The starting design is a nanobody of 122 residues directed against a PqqD family protein from Nocardioides. All structures and changes in binding described here are computed, and none has been measured.

Target sequence: MTDSGSSAAGVEPDDRAGAGGPADAGTAVWRRATSTAYVESADESDQRVVVLDLDHLELPPYVFEGSAAQIWGCIDGDRTVAEIVHDLAEAFEVPDDVVGPDVREFVDRLRDLGLIVADDVS

Starting design: QVQLQESGGGLVQAGGSLRLSCAAAGRTSSLAKYGWFRQAPGKEREFVGTMYTFLDKAYYADSVKGRFIISRDNAKNTVYLQMNSLKPEDTAVYYCAAAPAYPIDEEPEFYWGQGTQVTVSS

The two are predicted to dock like this:
């Protein structure tokens, strides 16, 4: 019965764009997982972060350079993704929309690899 | 490109010791990880231990922890595996492996040595 879904199966949905994911990126605060070790390379003009997952010692470590290293540096247990986006956008003197997609994509990949965790995740 | 060559394998009685060497040549300054793996007949290759150049630390599989020690001589680009208190179940071909750190979006590629046989007689 298609119209039984007329209990408004439709759908003025929560298409508040950009709000996605289980942890709601706008409210979750991210920190580095305790199973993660990292070292920042203090090369003169070019910062690198080498990161390893201590739960998967058979795998090579990751290297983060450029914006990836800067995003990693912002994941400190005190900032939401939106706050990281804003802080980086200010540092680069561009609008938040310019950096936002890349930041969200990178954070999602770090989460999927288990290198970061959200504090508000039950 | 990196080339790895293991040496030091042989026959030893249970309770004995051997030291394996892995000489690295080529673009070794980019390497972030050296590893030792082993493969016994009829079994899958298994992780033995690893050393990360950016942390100057070594980590071990539970089965060898406390008996095996990884060390590195940076001047010679050589990694060692000191194997003490050897048991018959340590019998395997031992492989040296190395890798750089890699970006999160790239597929990692290990460099492998040819392997050296270790046989522990009871």
């Amino acid at each position: 019965m298609t119209d039984s879904g007329s209990s408004a199966a439709g759908v003025e949905p929560d298409d508040r764009a950009g709000a996605g994911g289980p942890a709601d990126a706008g409210t979750a605060v991210w920190r580095r997982a305790t199973s993660t070790a990292y070292v920042e390379s203090a090369d003169e003009s070019d910062q690198r972060v080498v990161v390893l997952d201590l739960d998967h010692l058979e795998l090579p470590p990751y290297v983060f350079e450029g914006s990836a290293a800067q995003i990693w540096g912002c994941i400190d247990g005190d900032r939401t993704v939106a706050e990281i986006v804003h802080d980086l956008a200010e540092a680069f003197e561009v609008p938040d929309d310019v950096v936002g997609p890349d930041v969200r994509e990178f954070v999602d990949r770090l989460r999927d690899l288990g290198l970061i965790v959200a504090d508000d995740v039950s | 490109q990196v080339q790895l060559q293991e040496s030091g394998g042989g026959l030893v009685q249970a309770g004995g010791s051997l030291r394996l060497s892995c000489a690295a040549a080529g673009r070794t300054s980019s390497l972030a990880k050296y590893g030792w793996f082993r493969q016994a007949p009829g079994k899958e290759r298994e992780f033995v231990g690893t050393m990360y150049t950016f942390l100057d630390k070594a980590y071990y599989a539970d089965s060898v922890k406390g008996r095996f020690i990884i060390s590195r001589d940076n001047a010679k680009n050589t990694v060692y595996l000191q194997m003490n208190s050897l048991k018959p179940e340590d019998t395997a071909v031992y492989y040296c492996a190395a890798a750089p750190a890699y970006p999160i979006d790239e597929e990692p590629e290990f460099y492998w040595g040819q392997g050296t046989q270790v046989t522990v007689s009871s």

Residues are numbered sequentially along each chain, without an antibody numbering scheme. The binder gathers around the target loop running from L57 to P61. In CDR1, K33 hydrogen-bonds to the backbone of this loop, while framework residues F37 and F47 lie against target E58. CDR2 covers a hydrophobic patch that includes target V39, V50, L52 and L54. CDR3 surrounds target P60, pairs backbones with the target through Y102, and extends I104 toward a helix. Each design is compared with the reference, the best design up to that point.

## Design 1: Y102D

In our computational screen, Y102D is predicted to weaken binding greatly. Binder Y102 rests against target P60 and forms backbone hydrogen bonds with P61 and V63. With aspartate, the complex cannot be modelled with confidence. A short, charged side chain is probably a poor partner for the nonpolar proline ring.

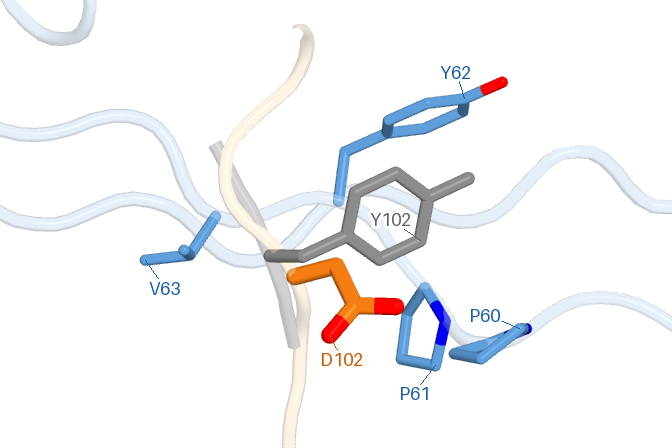
Y102D beside target P60, P61, Y62 and V63, with the old side chain in gray, the new one in orange and target residues in blue. Dashes in these pictures mark polar contacts in a single prediction; the text counts only contacts that most of the models share.

## Design 2: L55W

The L55W variant is predicted to bind the target better. In CDR2, L55 only grazes target V39 and L52, whereas tryptophan packs against both and reaches A37. The broad indole ring seems to cover hydrophobic strand surface that leucine leaves open. This variant becomes the reference.

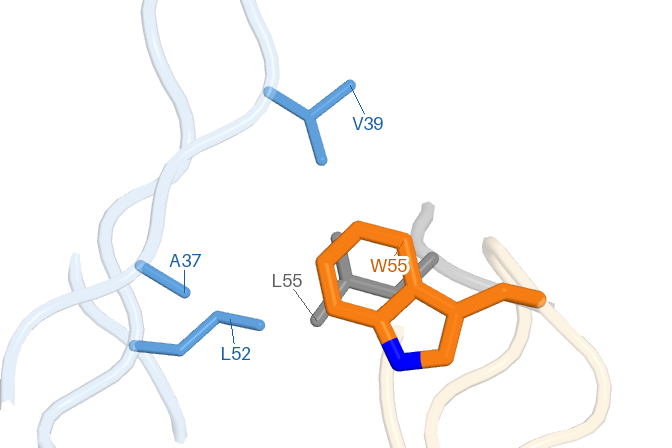
L55W with target A37, V39 and L52.

## Design 3: Y102I

Introduced into the binder, Y102I lowers the predicted affinity. The backbone hydrogen bonds to target P61 and V63 survive, but the contact with P60 is lost. That loss may contribute, and hydrophobic character alone is evidently insufficient. The reference keeps Y102.

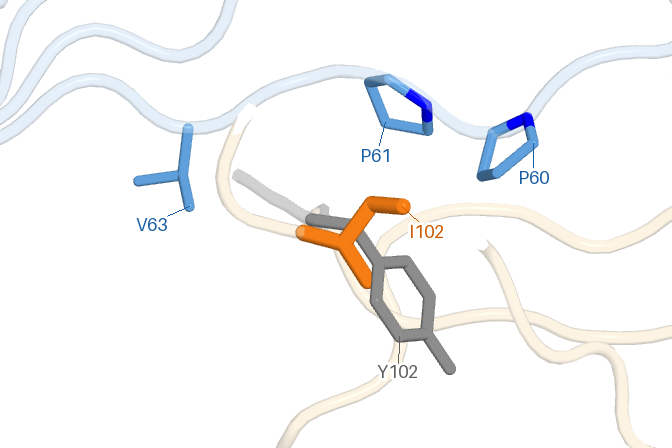
Y102I with target P60, P61 and V63.

## Design 4: Y102M

Y102M is predicted to weaken binding sharply. Methionine preserves both the backbone bonds and the packing on target P60, and it adds contact with Y62. Elsewhere, binder D105 gains a salt bridge to target R109. These contacts do not explain the decline, and the substitution is dropped.

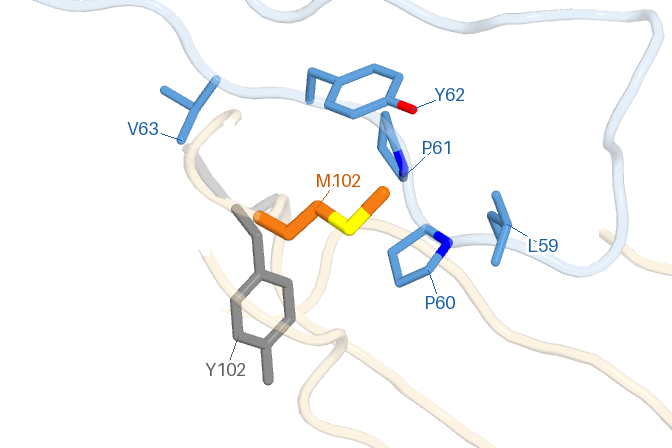
Y102M with the target segment from L59 to V63.

## Design 5: A101V

The A101V variant binds much worse in the model. In the reference, A101 of CDR3 sits against target V50, P61 and V63, and valine touches the same residues. The branched side chain gains no partner and may crowd a space suited to a methyl group. Alanine is retained.

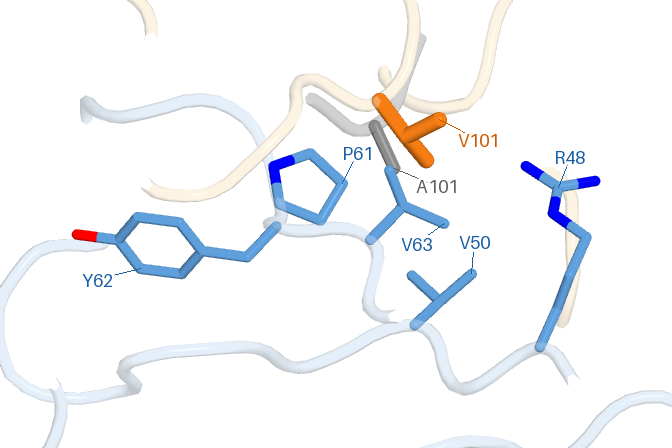
A101V among target R48, V50, P61, Y62 and V63.

## Design 6: Y59F

With Y59F, the predicted affinity is essentially conserved. Either ring at this CDR2 position packs against target L54 and L57, which suggests that the hydroxyl contributes little. With no clear gain, the reference keeps tyrosine.

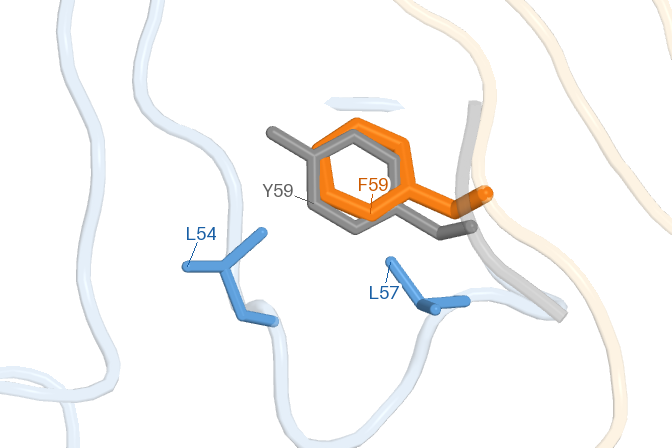
Y59F with target L54 and L57.

## Design 7: A99G

The screen predicts that A99G weakens binding substantially. The methyl group of A99, in CDR3, rests on target P60. Glycine makes no consistent contact with the target, and the binder shifts position. Lost packing and a more flexible backbone could both be responsible, and A99 stays.

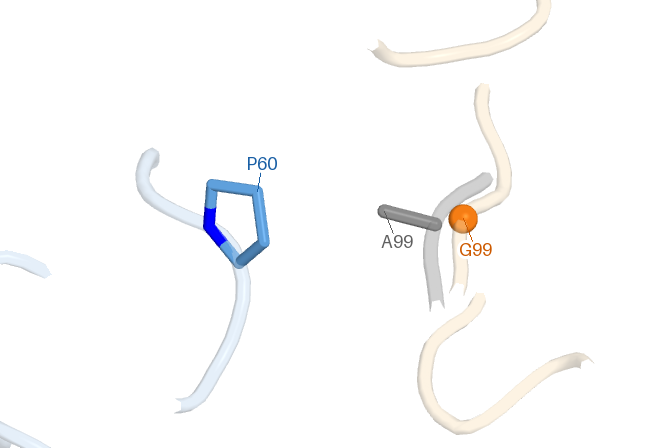
A99G next to target P60.

## Design 8: Y102A

The Y102A variant is expected to bind far worse. Alanine maintains the backbone bonds to target P61 and V63 but no longer reaches P60. Binder K33 gains a hydrogen bond to the backbone of target E58, which apparently cannot make up for removing the tyrosine side chain. The reference is unchanged.

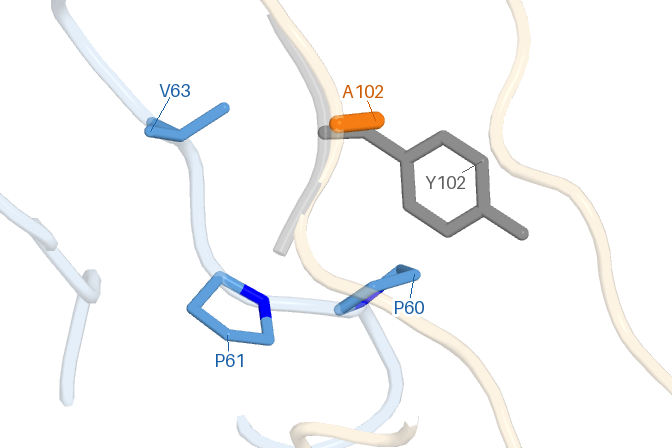
Y102A with target P60, P61 and V63.

## Design 9: A101L

Introducing A101L severely compromises the computed affinity. Where alanine fits against target V50, P61 and V63, leucine yields no reliable binding arrangement. Together with the valine result, this suggests that there is little room beside the paired backbones, and alanine again remains.

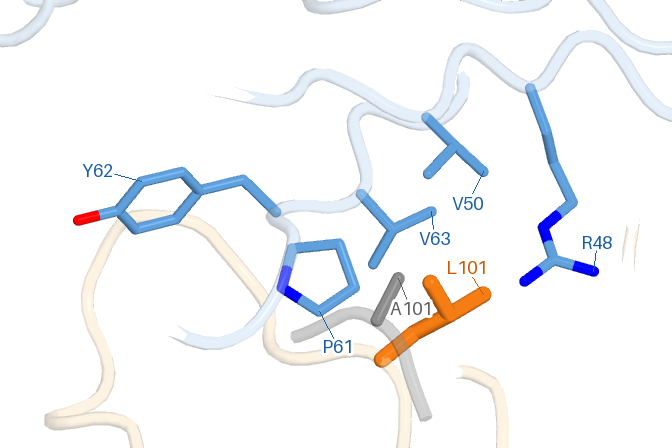
A101L among target R48, V50, P61, Y62 and V63.

## Design 10: Y102F

Y102F is predicted to weaken binding markedly. Only the hydroxyl is removed, yet the binder has no dependable placement, so the contacts with target P60, P61 and V63 cannot be confirmed. The hydroxyl appears to matter, although the contacts of tyrosine do not reveal why. Y102 is kept.

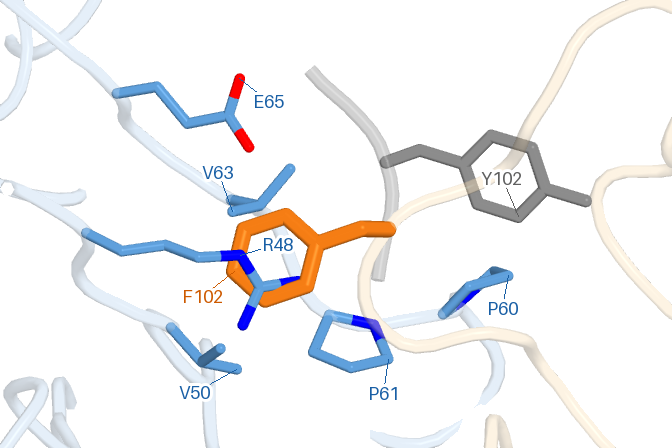
Y102F laid onto the earlier design's pose, with target R48, V50, P60, P61, V63 and E65.

## Design 11: I104T

The I104T variant is predicted to bind much more poorly. Binder I104 nestles between target Y62 and F64 on a strand and F106, R109 and L113 on a helix, and it also makes a backbone hydrogen bond involving R109. With threonine, the model finds no convincing complex. A smaller, polar side chain probably fills this largely hydrophobic pocket badly, and isoleucine stays.

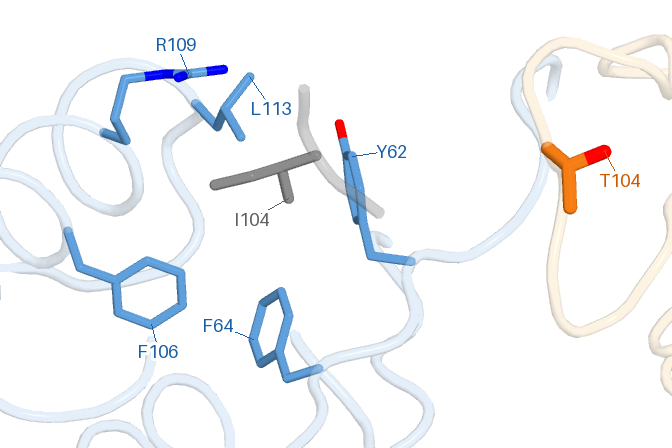
I104T superposed on the earlier design's pose, with target Y62, F64, F106, R109 and L113.

## Design 12: Y52H

With Y52H, the modelled affinity falls steeply. In the reference, Y52 of CDR2 packs against target L52. Histidine keeps that contact and also touches P61, but the binder moves on the target. The more polar imidazole may be ill suited to this nonpolar surface, and it is not carried forward.

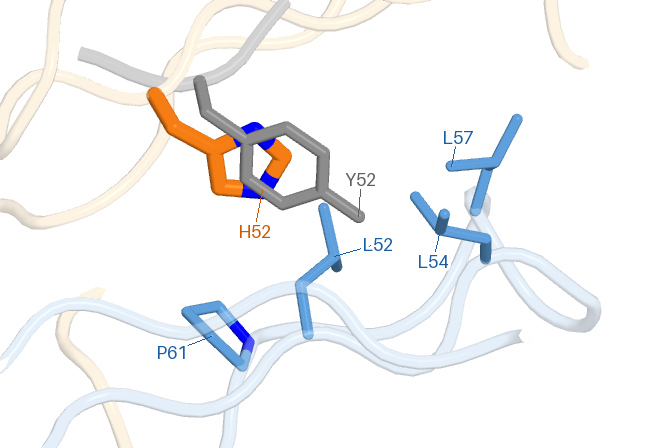
Y52H with target L52, L54, L57 and P61.

## Design 13: F110K

In the screen, F110K is predicted to weaken binding considerably. Binder F110, late in CDR3, lies across target E58, L59 and P60, while lysine touches only P60. No salt bridge forms with E58, so the new charge seems to offer nothing in return for the lost aromatic packing. Phenylalanine is retained.

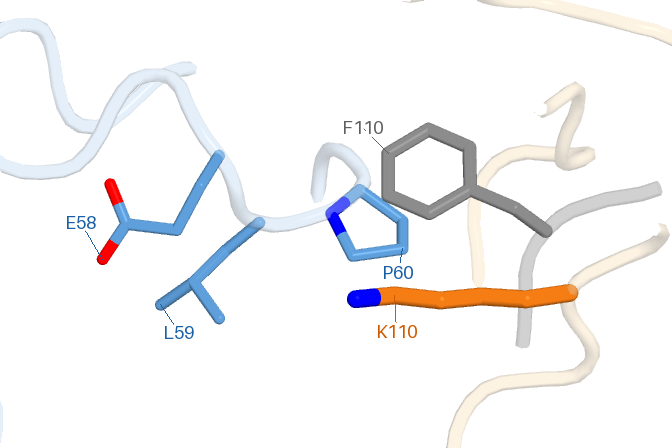
F110K with target E58, L59 and P60.

## Design 14: Y52I

The Y52I variant is computed to bind the target better. Isoleucine packs on target L52 as tyrosine does, and the changes in contact lie elsewhere. Binder W55 now reaches target Y38, Y59 reaches target L52, and K33 bonds to the backbone of E58, although P103 loses contact with V63. Unlike histidine, isoleucine is both compact and nonpolar, which may let its neighbours settle onto the hydrophobic patch. The new reference carries Y52I+L55W.

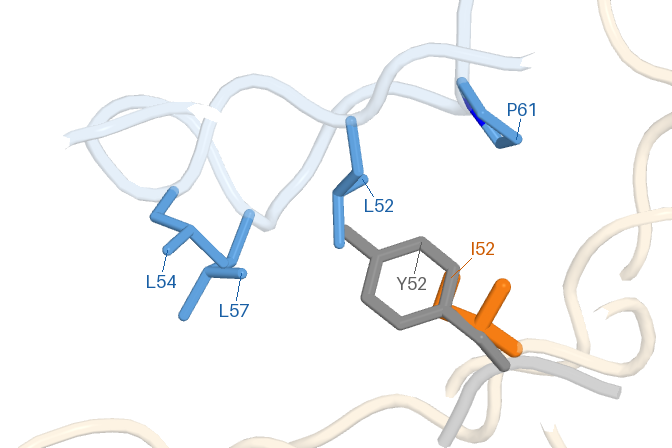
Y52I with target L52, L54, L57 and P61.

## Design 15: K33Y

Introduced into this reference, K33Y improves the predicted affinity. Binder K33 hydrogen-bonds to the backbone of target L57, E58 and L59 and packs on L59 and P60. Tyrosine keeps only the bond to L57, but lies along the whole loop from L57 to P61. Broader packing by a rigid ring plausibly outweighs the lost hydrogen bonds, and the substitution is kept.

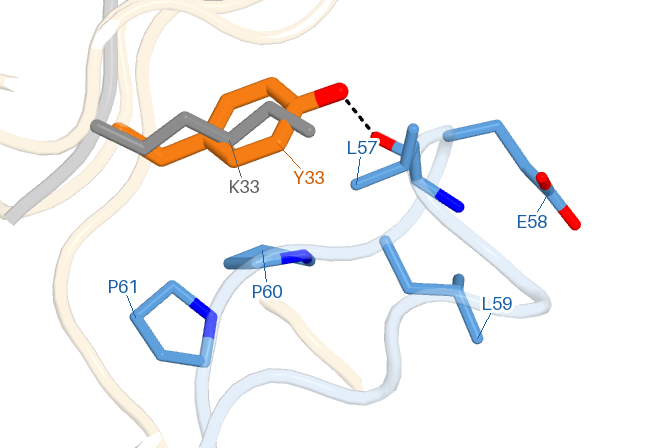
K33Y with the target loop from L57 to P61.

## The final design

The best design overall is K33Y+Y52I+L55W. It is predicted to bind far better than the starting design, and its interface is modelled with confidence.

Final sequence: QVQLQESGGGLVQAGGSLRLSCAAAGRTSSLAYYGWFRQAPGKEREFVGTMITFWDKAYYADSVKGRFIISRDNAKNTVYLQMNSLKPEDTAVYYCAAAPAYPIDEEPEFYWGQGTQVTVSS

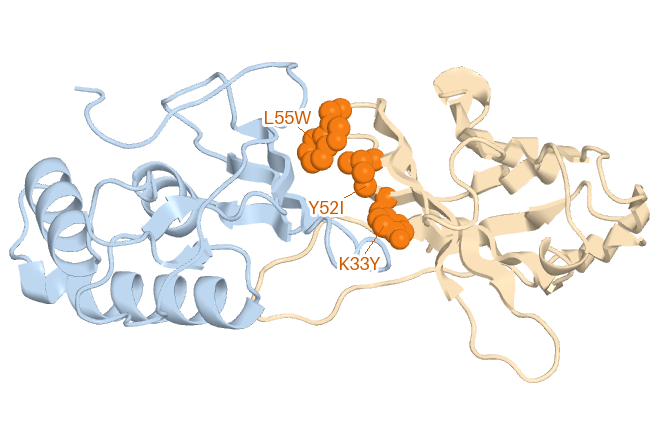
The whole final complex, with the target in pale blue, the binder in pale orange and the side chains that differ from the start as orange spheres.

The predictions favor close, mostly nonpolar packing against this target. Its L57 to P61 loop is best served by tyrosine at binder position 33, alanine at 99 and phenylalanine at 110. The patch around target A37, V39 and L52 favors a large aromatic residue at binder position 55 and a compact aliphatic one at 52, while position 59 accepts either tyrosine or phenylalanine. Where the backbones pair at target P61 and V63, the binder does best with alanine at 101 and tyrosine at 102, for which even phenylalanine is no substitute. The pocket between target strand and helix favors the hydrophobic bulk of I104.

The predictions argue against extra bulk at binder position 101, glycine at 99 and every tested replacement at 102. They also disfavor the polar or charged residues tried at 52, 104 and 110, where the binder meets largely nonpolar surface.